The binder covered a strand and a neighbouring helix of an HMA domain-containing protein from Cuscuta sect. Cleistogrammica, a surface where hydrophobic side chains lay beside a glutamate and several arginines. The binder was an antibody Fv, numbered here sequentially along each chain. All structures and binding effects described were predicted by a model, and none was measured experimentally.

Target sequence: MSNHEVCGMEMRINLDCPACCKKMDRILLRMKEIEKRKIDGKNNMVVVCGRFDYAEVAIKIRKKMRRRVEILDVQMFTAQPE

Starting design: VH: EVQLVQSGAEVKKPGESLKISCKGSGYKFTGGFIGWVRQMPGKGLEWMGVIFIVNSATRYSPSFQGQVTISADKSISTAYLQWSSLKASDTAMYYCARVDVILSEFVTSYVARVWGKGTTVTVSS VL: QSVLTQPPSASGTPGQRVTISCSGSSSNIGASEVYWYQQLPGTAPKLFIYRNNERPSGVPDRFSGSKSGTSASLAISGLRSEDEADYYCAAGDSSTNSGVFGTGTKVTVL

In silico complex, binder last:
């Protein structure tokens, strides 16, 4: 992936308890390629943003959470600081 | 209100090329995935392949690898299925679908939540 | 190409329960969630069962799915004339890294 391209990815993952949400948050915090994250445990949704290969990130999250990951949406942006 | 609008019916002769289209609306097309499904007359459904629109990565079913080309034009929210040389056995209904990609421990699955109405392709001499 | 085996047809009278089997292998149903699609005559398929036994919004609760081992089943309770359609199971397949559909079952309402 290009260094100036930013990837946003929306995933559905079962987050049926507060401990699962805390585990997800801990996992994402330790992934340096994740620059922004949003965890919506009520709707079983996770959105991540950063400079990464989306497939590698999705597989890593699946492995670390040991849970099914549904990839719903992937977008690429070109970052243009002013 | 996700919609997929497929191009019209095609009548072709063997050996001719063909490119049919699937235009998405009502969602961020570039963020999604489009699958193609063949249904020969009186037969069942067959997965042909899936395109990951964001980077145009494709995954073909083994029996379709090298037989068709799946592509997309992000600027007009359109996916394509194309043949360089049609055969009579290509006569079928072709559906596009917006798919979700499911990663599990042993397998990747595709779930077609929204389907186009299909494009009939008839190839006869 | 891998295929999931379904009976070619099934029938019932209005109000009856009809079940459709879907037989696969350890590389598909045994490793994958199962999905079911309804195809009304002359129309595109529609997702009816998701993740073995879940119904998308708008699908009547008389449709139910199950999975056991390398087999799956779709049940239609309270059969109605509008249920007359072709039904396809589907799964991922680890040996091909692709999706696979069942052979299809035509449901007739007598």
């Amino acid at each position: 992936m290009s260094n100036h391209e930013v990837c946003g990815m929306e995933m559905r993952i079962n987050l049926d308890c507060p401990a699962c949400c805390k585990k997800m948050d801990r996992i994402l915090l330790r992934m340096k390629e994740i620059e922004k994250r949003k965890i919506d445990g009520k709707n079983n949704m996770v959105v991540v943003c950063g400079r990464f290969d989306y497939a590698e990130v999705a597989i890593k999250i699946r492995k670390k959470m040991r849970r099914r990951v549904e990839i719903l949406d992937v977008q690429m942006f070109t970052a243009q600081p002013e | 209100e996700v919609q997929l609008v497929q191009s019209g019916a095609e009548v072709k002769k063997p050996g001719e090329s063909l490119k049919i289209s699937c235009k998405g609306s009502g969602y961020k097309f570039t963020g999604g995935f489009i699958g193609w499904v063949r249904q020969m007359p009186g037969k069942g459904l067959e997965w042909m392949g899936v395109i990951f629109i964001v980077n145009s990565a494709t995954r073909y079913s083994p029996s379709f690898q090298g037989q068709v080309t799946i592509s997309a034009d992000k600027s007009i929210s359109t996916a394509y299925l194309q043949w360089s040389s049609l055969k009579a056995s290509d006569t079928a209904m072709y559906y596009c679908a917006r798919v979700d990609v499911i990663l599990s421990e042993f397998v990747t699955s595709y779930v077609a939540r929204v389907w186009g109405k299909g494009t009939t392709v008839t190839v006869s001499s | 190409q891998s295929v999931l085996t379904q009976p070619p047809s099934a029938s019932g009278t209005p109000g009856q329960r009809v079940t459709i089997s879907c037989s696969g292998s350890s590389s598909n149903i045994g490793a994958s969630e199962v999905y079911w699609y309804q195809q009304l005559p002359g129309t595109a398929p529609k997702l009816f069962i998701y993740r073995n036994n879940e119904r998308p919004s708008g699908v009547p609760d008389r449709f139910s799915g199950s999975k056991s081992g390398t087999s799956a089943s779709l049940a239609i309770s309270g059969l109605r004339s509008e249920d007359e359609a072709d039904y396809y199971c589907a799964a991922g397949d680890s040996s091909t890294n692709s999706g696979v559909f069942g052979t299809g079952t035509k449901v007739t309402v007598l």

The first variant carried heavy-chain L103E, replacing a CDR-H3 leucine that rested against target A58, I59 and I71 and made a backbone hydrogen bond with target V69. Predicted affinity fell sharply. The model found no reliable pose, probably because a charge was costly to bury in this hydrophobic patch.

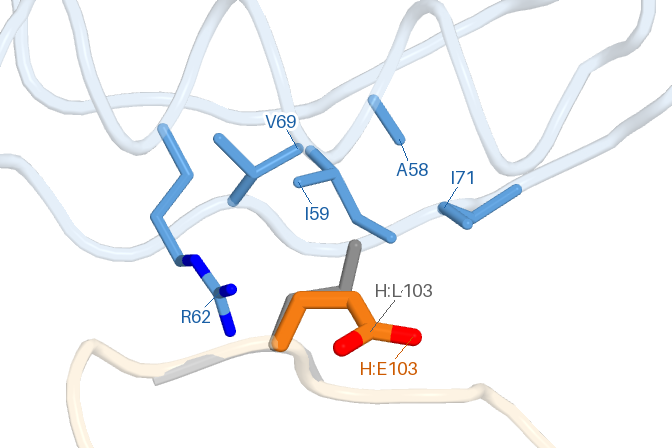
Heavy-chain L103E is shown with the old side chain gray, the new one orange, and target residues including A58, I59 and I71 blue. Each close-up shows one of several predicted models, with close polar atoms joined by dashes; the discussion ignores those that don't recur across predictions.

Heavy-chain G31K, G32A, F33L and N55T were made together. G31 had bonded to the backbone of target V74 and F33 had contacted target I71, while G32 and N55 grazed target D73 and Y54, respectively. The variant ranked far lower. Its placement was uncertain, and no single edit could be blamed.

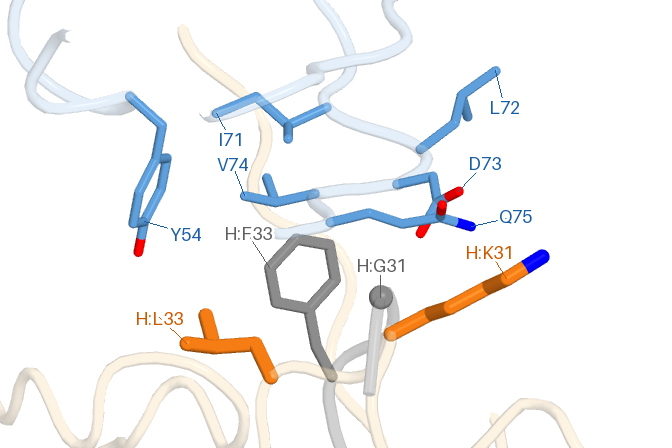
Heavy-chain G31K and F33L are shown near target Y54, I71 and V74.

Heavy-chain S104L replaced a CDR-H3 serine that only brushed target R62. Predicted affinity increased, and this variant became the working design. The leucine lay against target R68, plausibly using the aliphatic part of that arginine, and heavy-chain L103 gained packing with target V69.

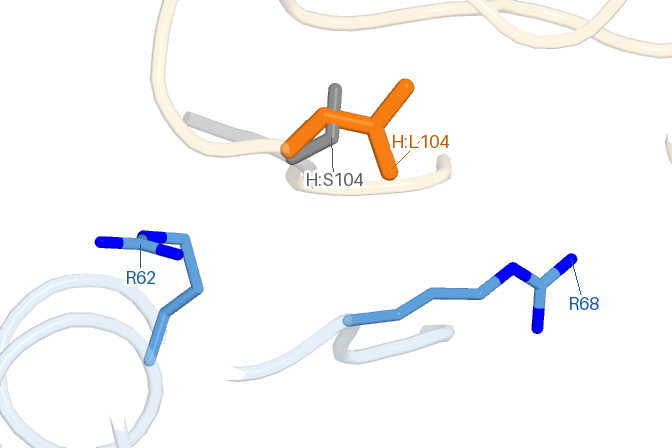
Heavy-chain S104L is shown with target R62 and R68.

Heavy-chain D100R reversed the charge of a CDR-H3 aspartate close to target E70. It strongly outperformed the working design in silico and was kept. The arginine formed a salt bridge with target E70 and contacted target L72. Turning repulsion into attraction apparently outweighed both its proximity to target R12 and the lost contact between heavy-chain L103 and target I71.

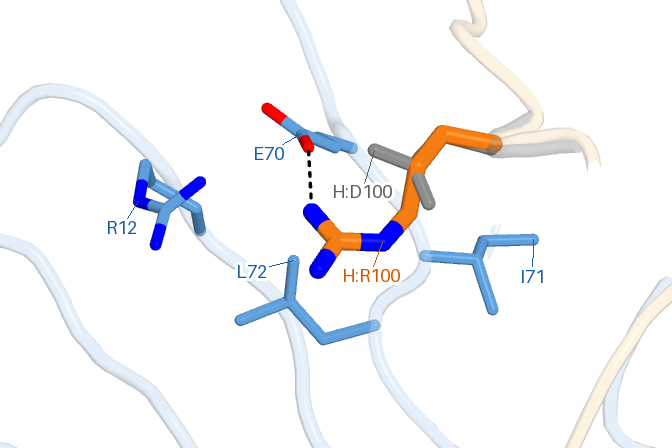
Heavy-chain D100R is shown with target R12, E70 and L72.

Heavy-chain G31Y added a ring where CDR-H1 bonded to the backbone of target V74. Predicted affinity was essentially unchanged, and glycine stayed. The tyrosine preserved the bond, which needed no side chain, and added no contact.

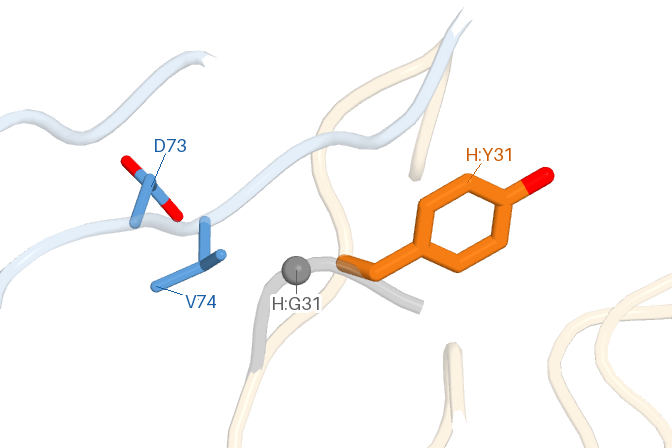
Heavy-chain G31Y is shown beside target D73 and V74.

The next variant combined heavy-chain F52I, V54I, V101T and E105D. In that order, the original residues had touched target Y54, touched target M76, bonded to the backbone of target I71 and grazed target R62. By the model, it was far less likely to bind. No dependable pose emerged, so even conservative edits could be disruptive, alone or in combination.

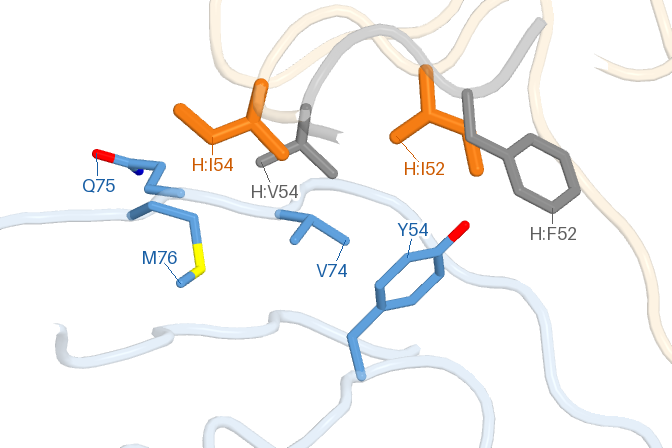
Heavy-chain V54I and F52I are shown with target Y54, V74, Q75 and M76.

Light-chain E33Y removed a CDR-L1 glutamate that lay against target R68 and formed a salt bridge with it. Predicted affinity decreased greatly. The complex could not be modelled with confidence, suggesting that a neutral ring was no substitute for the charge pair.

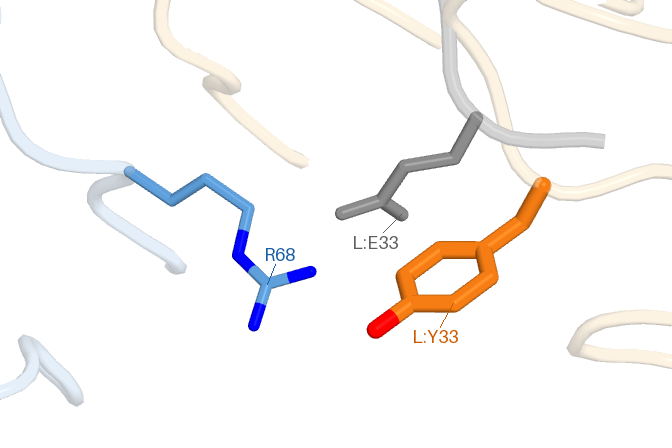
Light-chain E33Y is shown with target R68.

Heavy-chain F33H, R100D and L104D were joined by light-chain R51F. Heavy-chain F33 had contacted target Y54 and I71, R100 had paired with target E70, and the other two residues had rested on target R68. This variant underperformed badly in silico and had no clear pose. Restoring an acid beside target E70 probably contributed, given the earlier single edit at that position.

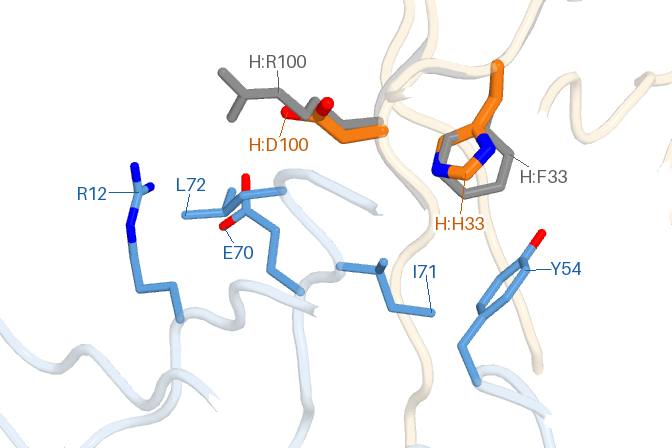
Heavy-chain R100D and F33H are shown with target Y54, E70 and I71.

Heavy-chain T30I altered a CDR-H1 threonine in marginal contact with target V74. The variant ranked about level and was not adopted. The isoleucine made no lasting contact. Elsewhere, heavy-chain K28 and R98 gained salt bridges with target E10 and D73, respectively, without evident benefit.

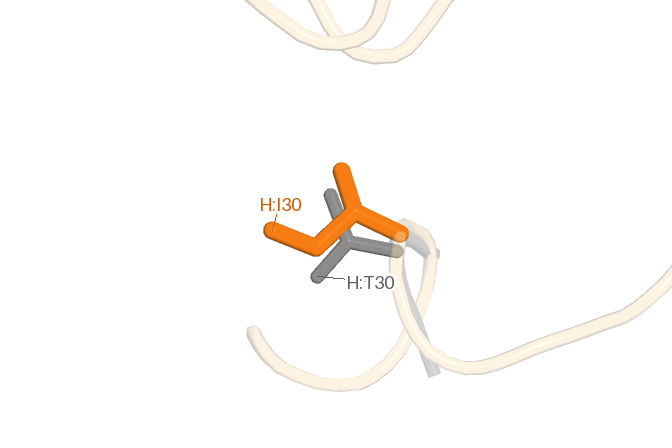
Heavy-chain T30I is shown with no target residue near enough to draw.

Heavy-chain I102D replaced a CDR-H3 isoleucine lying across target R68 and E70. A steep fall in predicted affinity followed. The model could not settle on a pose; lost packing and repulsion from target E70 may have overwhelmed any attraction to the arginine.

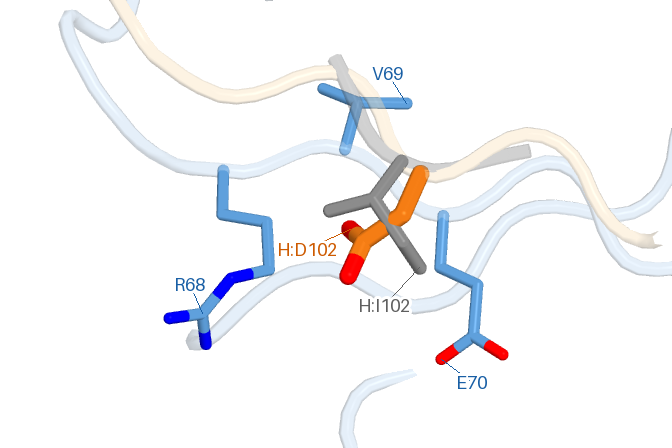
Heavy-chain I102D is shown with target R68, V69 and E70.

Heavy-chain L104S returned the leucine on target R68 to its original serine. The variant ranked much lower. The serine again only skimmed target R62, supporting the inference that this position benefited from a larger nonpolar side chain.

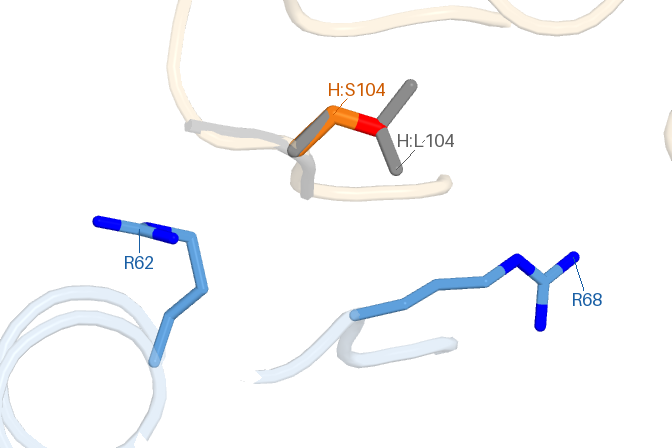
Heavy-chain L104S is shown with target R62 and R68.

Another variant combined heavy-chain K28S, N55D, F106G and V111K. K28 had rested on target Q75 and N55 had grazed target Y54, whereas F106 and V111 had no stable target contact. Predicted affinity rose, and all four edits entered the working design. S28 hydrogen-bonded to target D73 and Q75, D55 packed against and hydrogen-bonded to target Y54, and G106 remained unengaged. K111 formed a salt bridge with target E70, although near target R68. Heavy-chain L103 regained target I71, while heavy-chain F33 lost target Y54. The new polar contacts plausibly helped, but their contributions could not be separated.

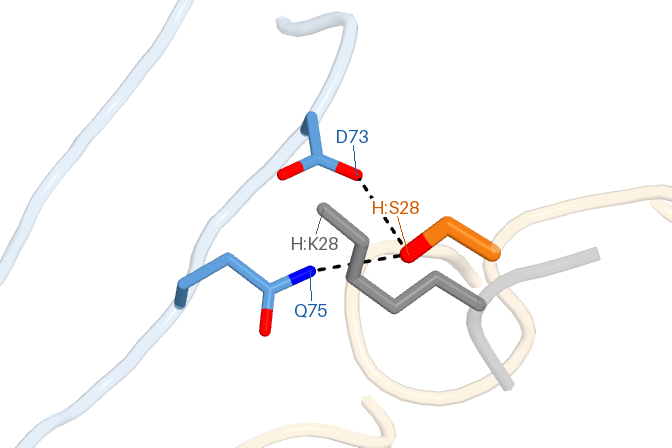
Heavy-chain K28S is shown with target D73 and Q75.

Heavy-chain G31Y was then tried in this background, where the glycine still bonded to target V74. Predicted affinity decreased. The tyrosine contacted target D73 and Q75 and hydrogen-bonded to the latter, but the backbone bond disappeared, as did the bond from heavy-chain S28 to target Q75. A previously tolerated ring now seemed to displace more useful interactions.

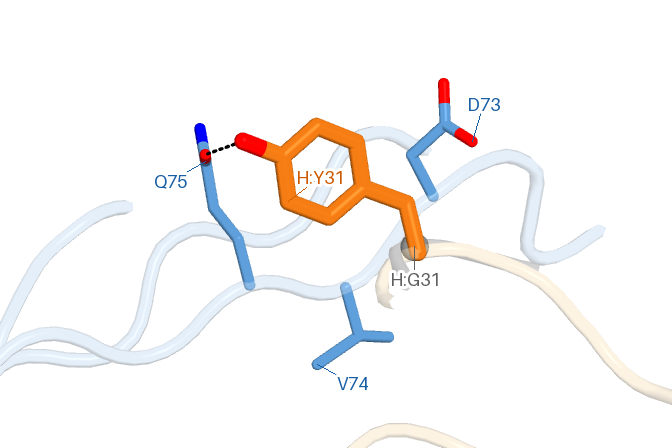
Heavy-chain G31Y is shown with target D73, V74 and Q75.

Heavy-chain T30I, G31N and L103I were combined with light-chain R51D. T30 had brushed target V74 and Q75, G31 had bonded to target V74, L103 had nestled among target A58, I59, R62 and I71, and R51 had lain against target R68. The model judged binding far less likely. I30 had no steady contact and I103 no longer reached target A58, though N31 added packing along the strand and D51 formed a salt bridge with target R68. Heavy-chain S28 also lost its bond to target Q75. A poorer fit of the branched isoleucine at 103 was possible, but the contacts did not clearly explain so large a loss.

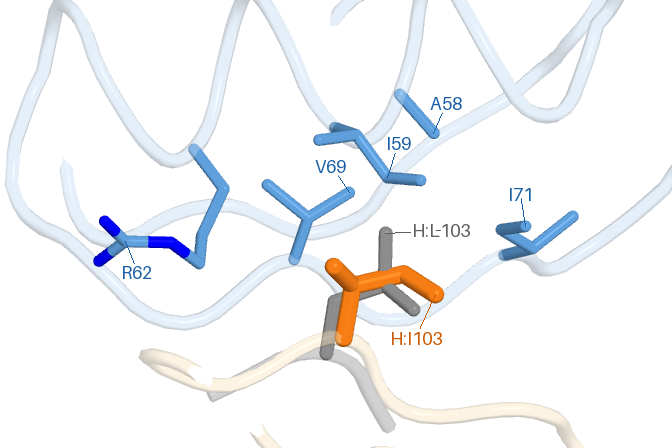
Heavy-chain L103I is shown with target A58, I59, R62 and I71.

Heavy-chain F52I, on its own, replaced the CDR-H2 ring touching target Y54. The ranking hardly moved, and phenylalanine was retained. Isoleucine kept the contact, suggesting that aromaticity was unnecessary here and that this edit alone was unlikely to explain the earlier loss in combination.

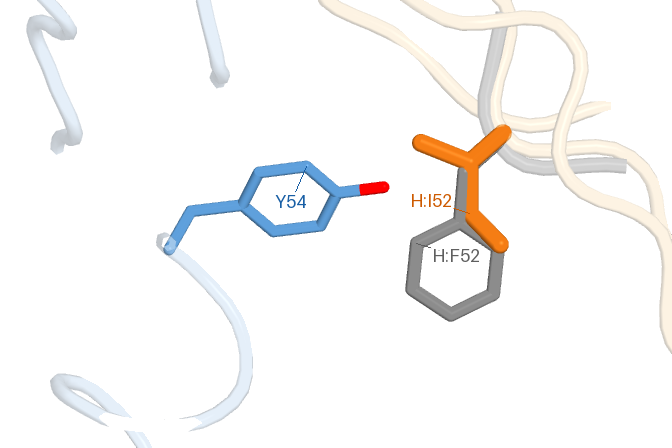
Heavy-chain F52I is shown with target Y54.

Heavy-chain T30V, V54L and V101D accompanied light-chain E33L. T30 had grazed target V74 and Q75, and V54 had contacted target Y54, V74, Q75 and M76. V101 had held target I71 through packing and a backbone bond, and E33 had paired with target R68. Predicted affinity fell heavily, and no trustworthy pose remained. Removing the light-chain glutamate was one likely cause, as with E33Y, though the other edits may have added to it.

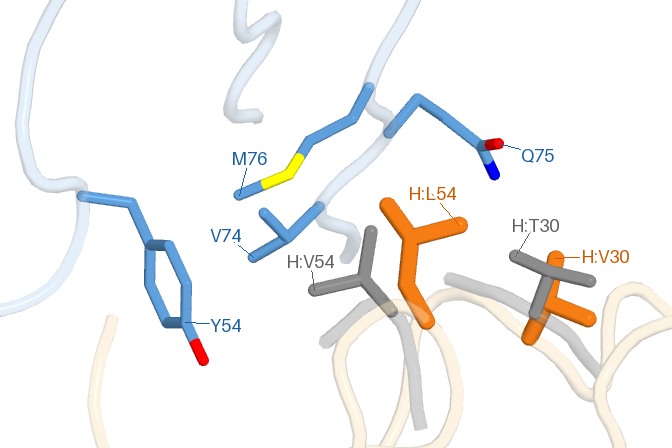
Heavy-chain V54L and T30V are shown overlaid on the earlier design's pose, near target Y54, V74, Q75 and M76.

The best design overall carried heavy-chain K28S, N55D, D100R, S104L, F106G and V111K, with an unchanged light chain. It ranked far higher than the start, and its interface was predicted with confidence.

Final design: VH: EVQLVQSGAEVKKPGESLKISCKGSGYSFTGGFIGWVRQMPGKGLEWMGVIFIVDSATRYSPSFQGQVTISADKSISTAYLQWSSLKASDTAMYYCARVRVILLEGVTSYKARVWGKGTTVTVSS VL: QSVLTQPPSASGTPGQRVTISCSGSSSNIGASEVYWYQQLPGTAPKLFIYRNNERPSGVPDRFSGSKSGTSASLAISGLRSEDEADYYCAAGDSSTNSGVFGTGTKVTVL

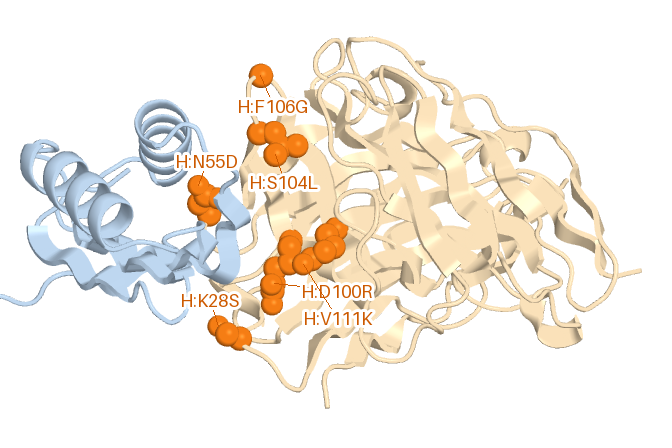
The final complex is shown with the target pale blue, the binder pale orange, and side chains differing from the start as orange spheres.

The predictions favored a CDR-H3 that paired with the target strand through the backbone of heavy-chain V101 and L103 and presented nonpolar side chains at 102 to 104. Leucine suited both heavy-chain 103, against target A58, I59 and I71, and heavy-chain 104, against target R68. They also favored complementary charges, with heavy-chain R100 facing target E70 and light-chain E33 facing target R68. Heavy-chain S28, D55 and K111 added polar contacts, but were supported only as a group with G106. Heavy-chain 52 accepted either phenylalanine or isoleucine, and nothing tried improved on glycine at heavy-chain 31. The predictions argued against acids at heavy-chain 100, 102 or 103, serine at heavy-chain 104, and loss of the light-chain glutamate that met target R68.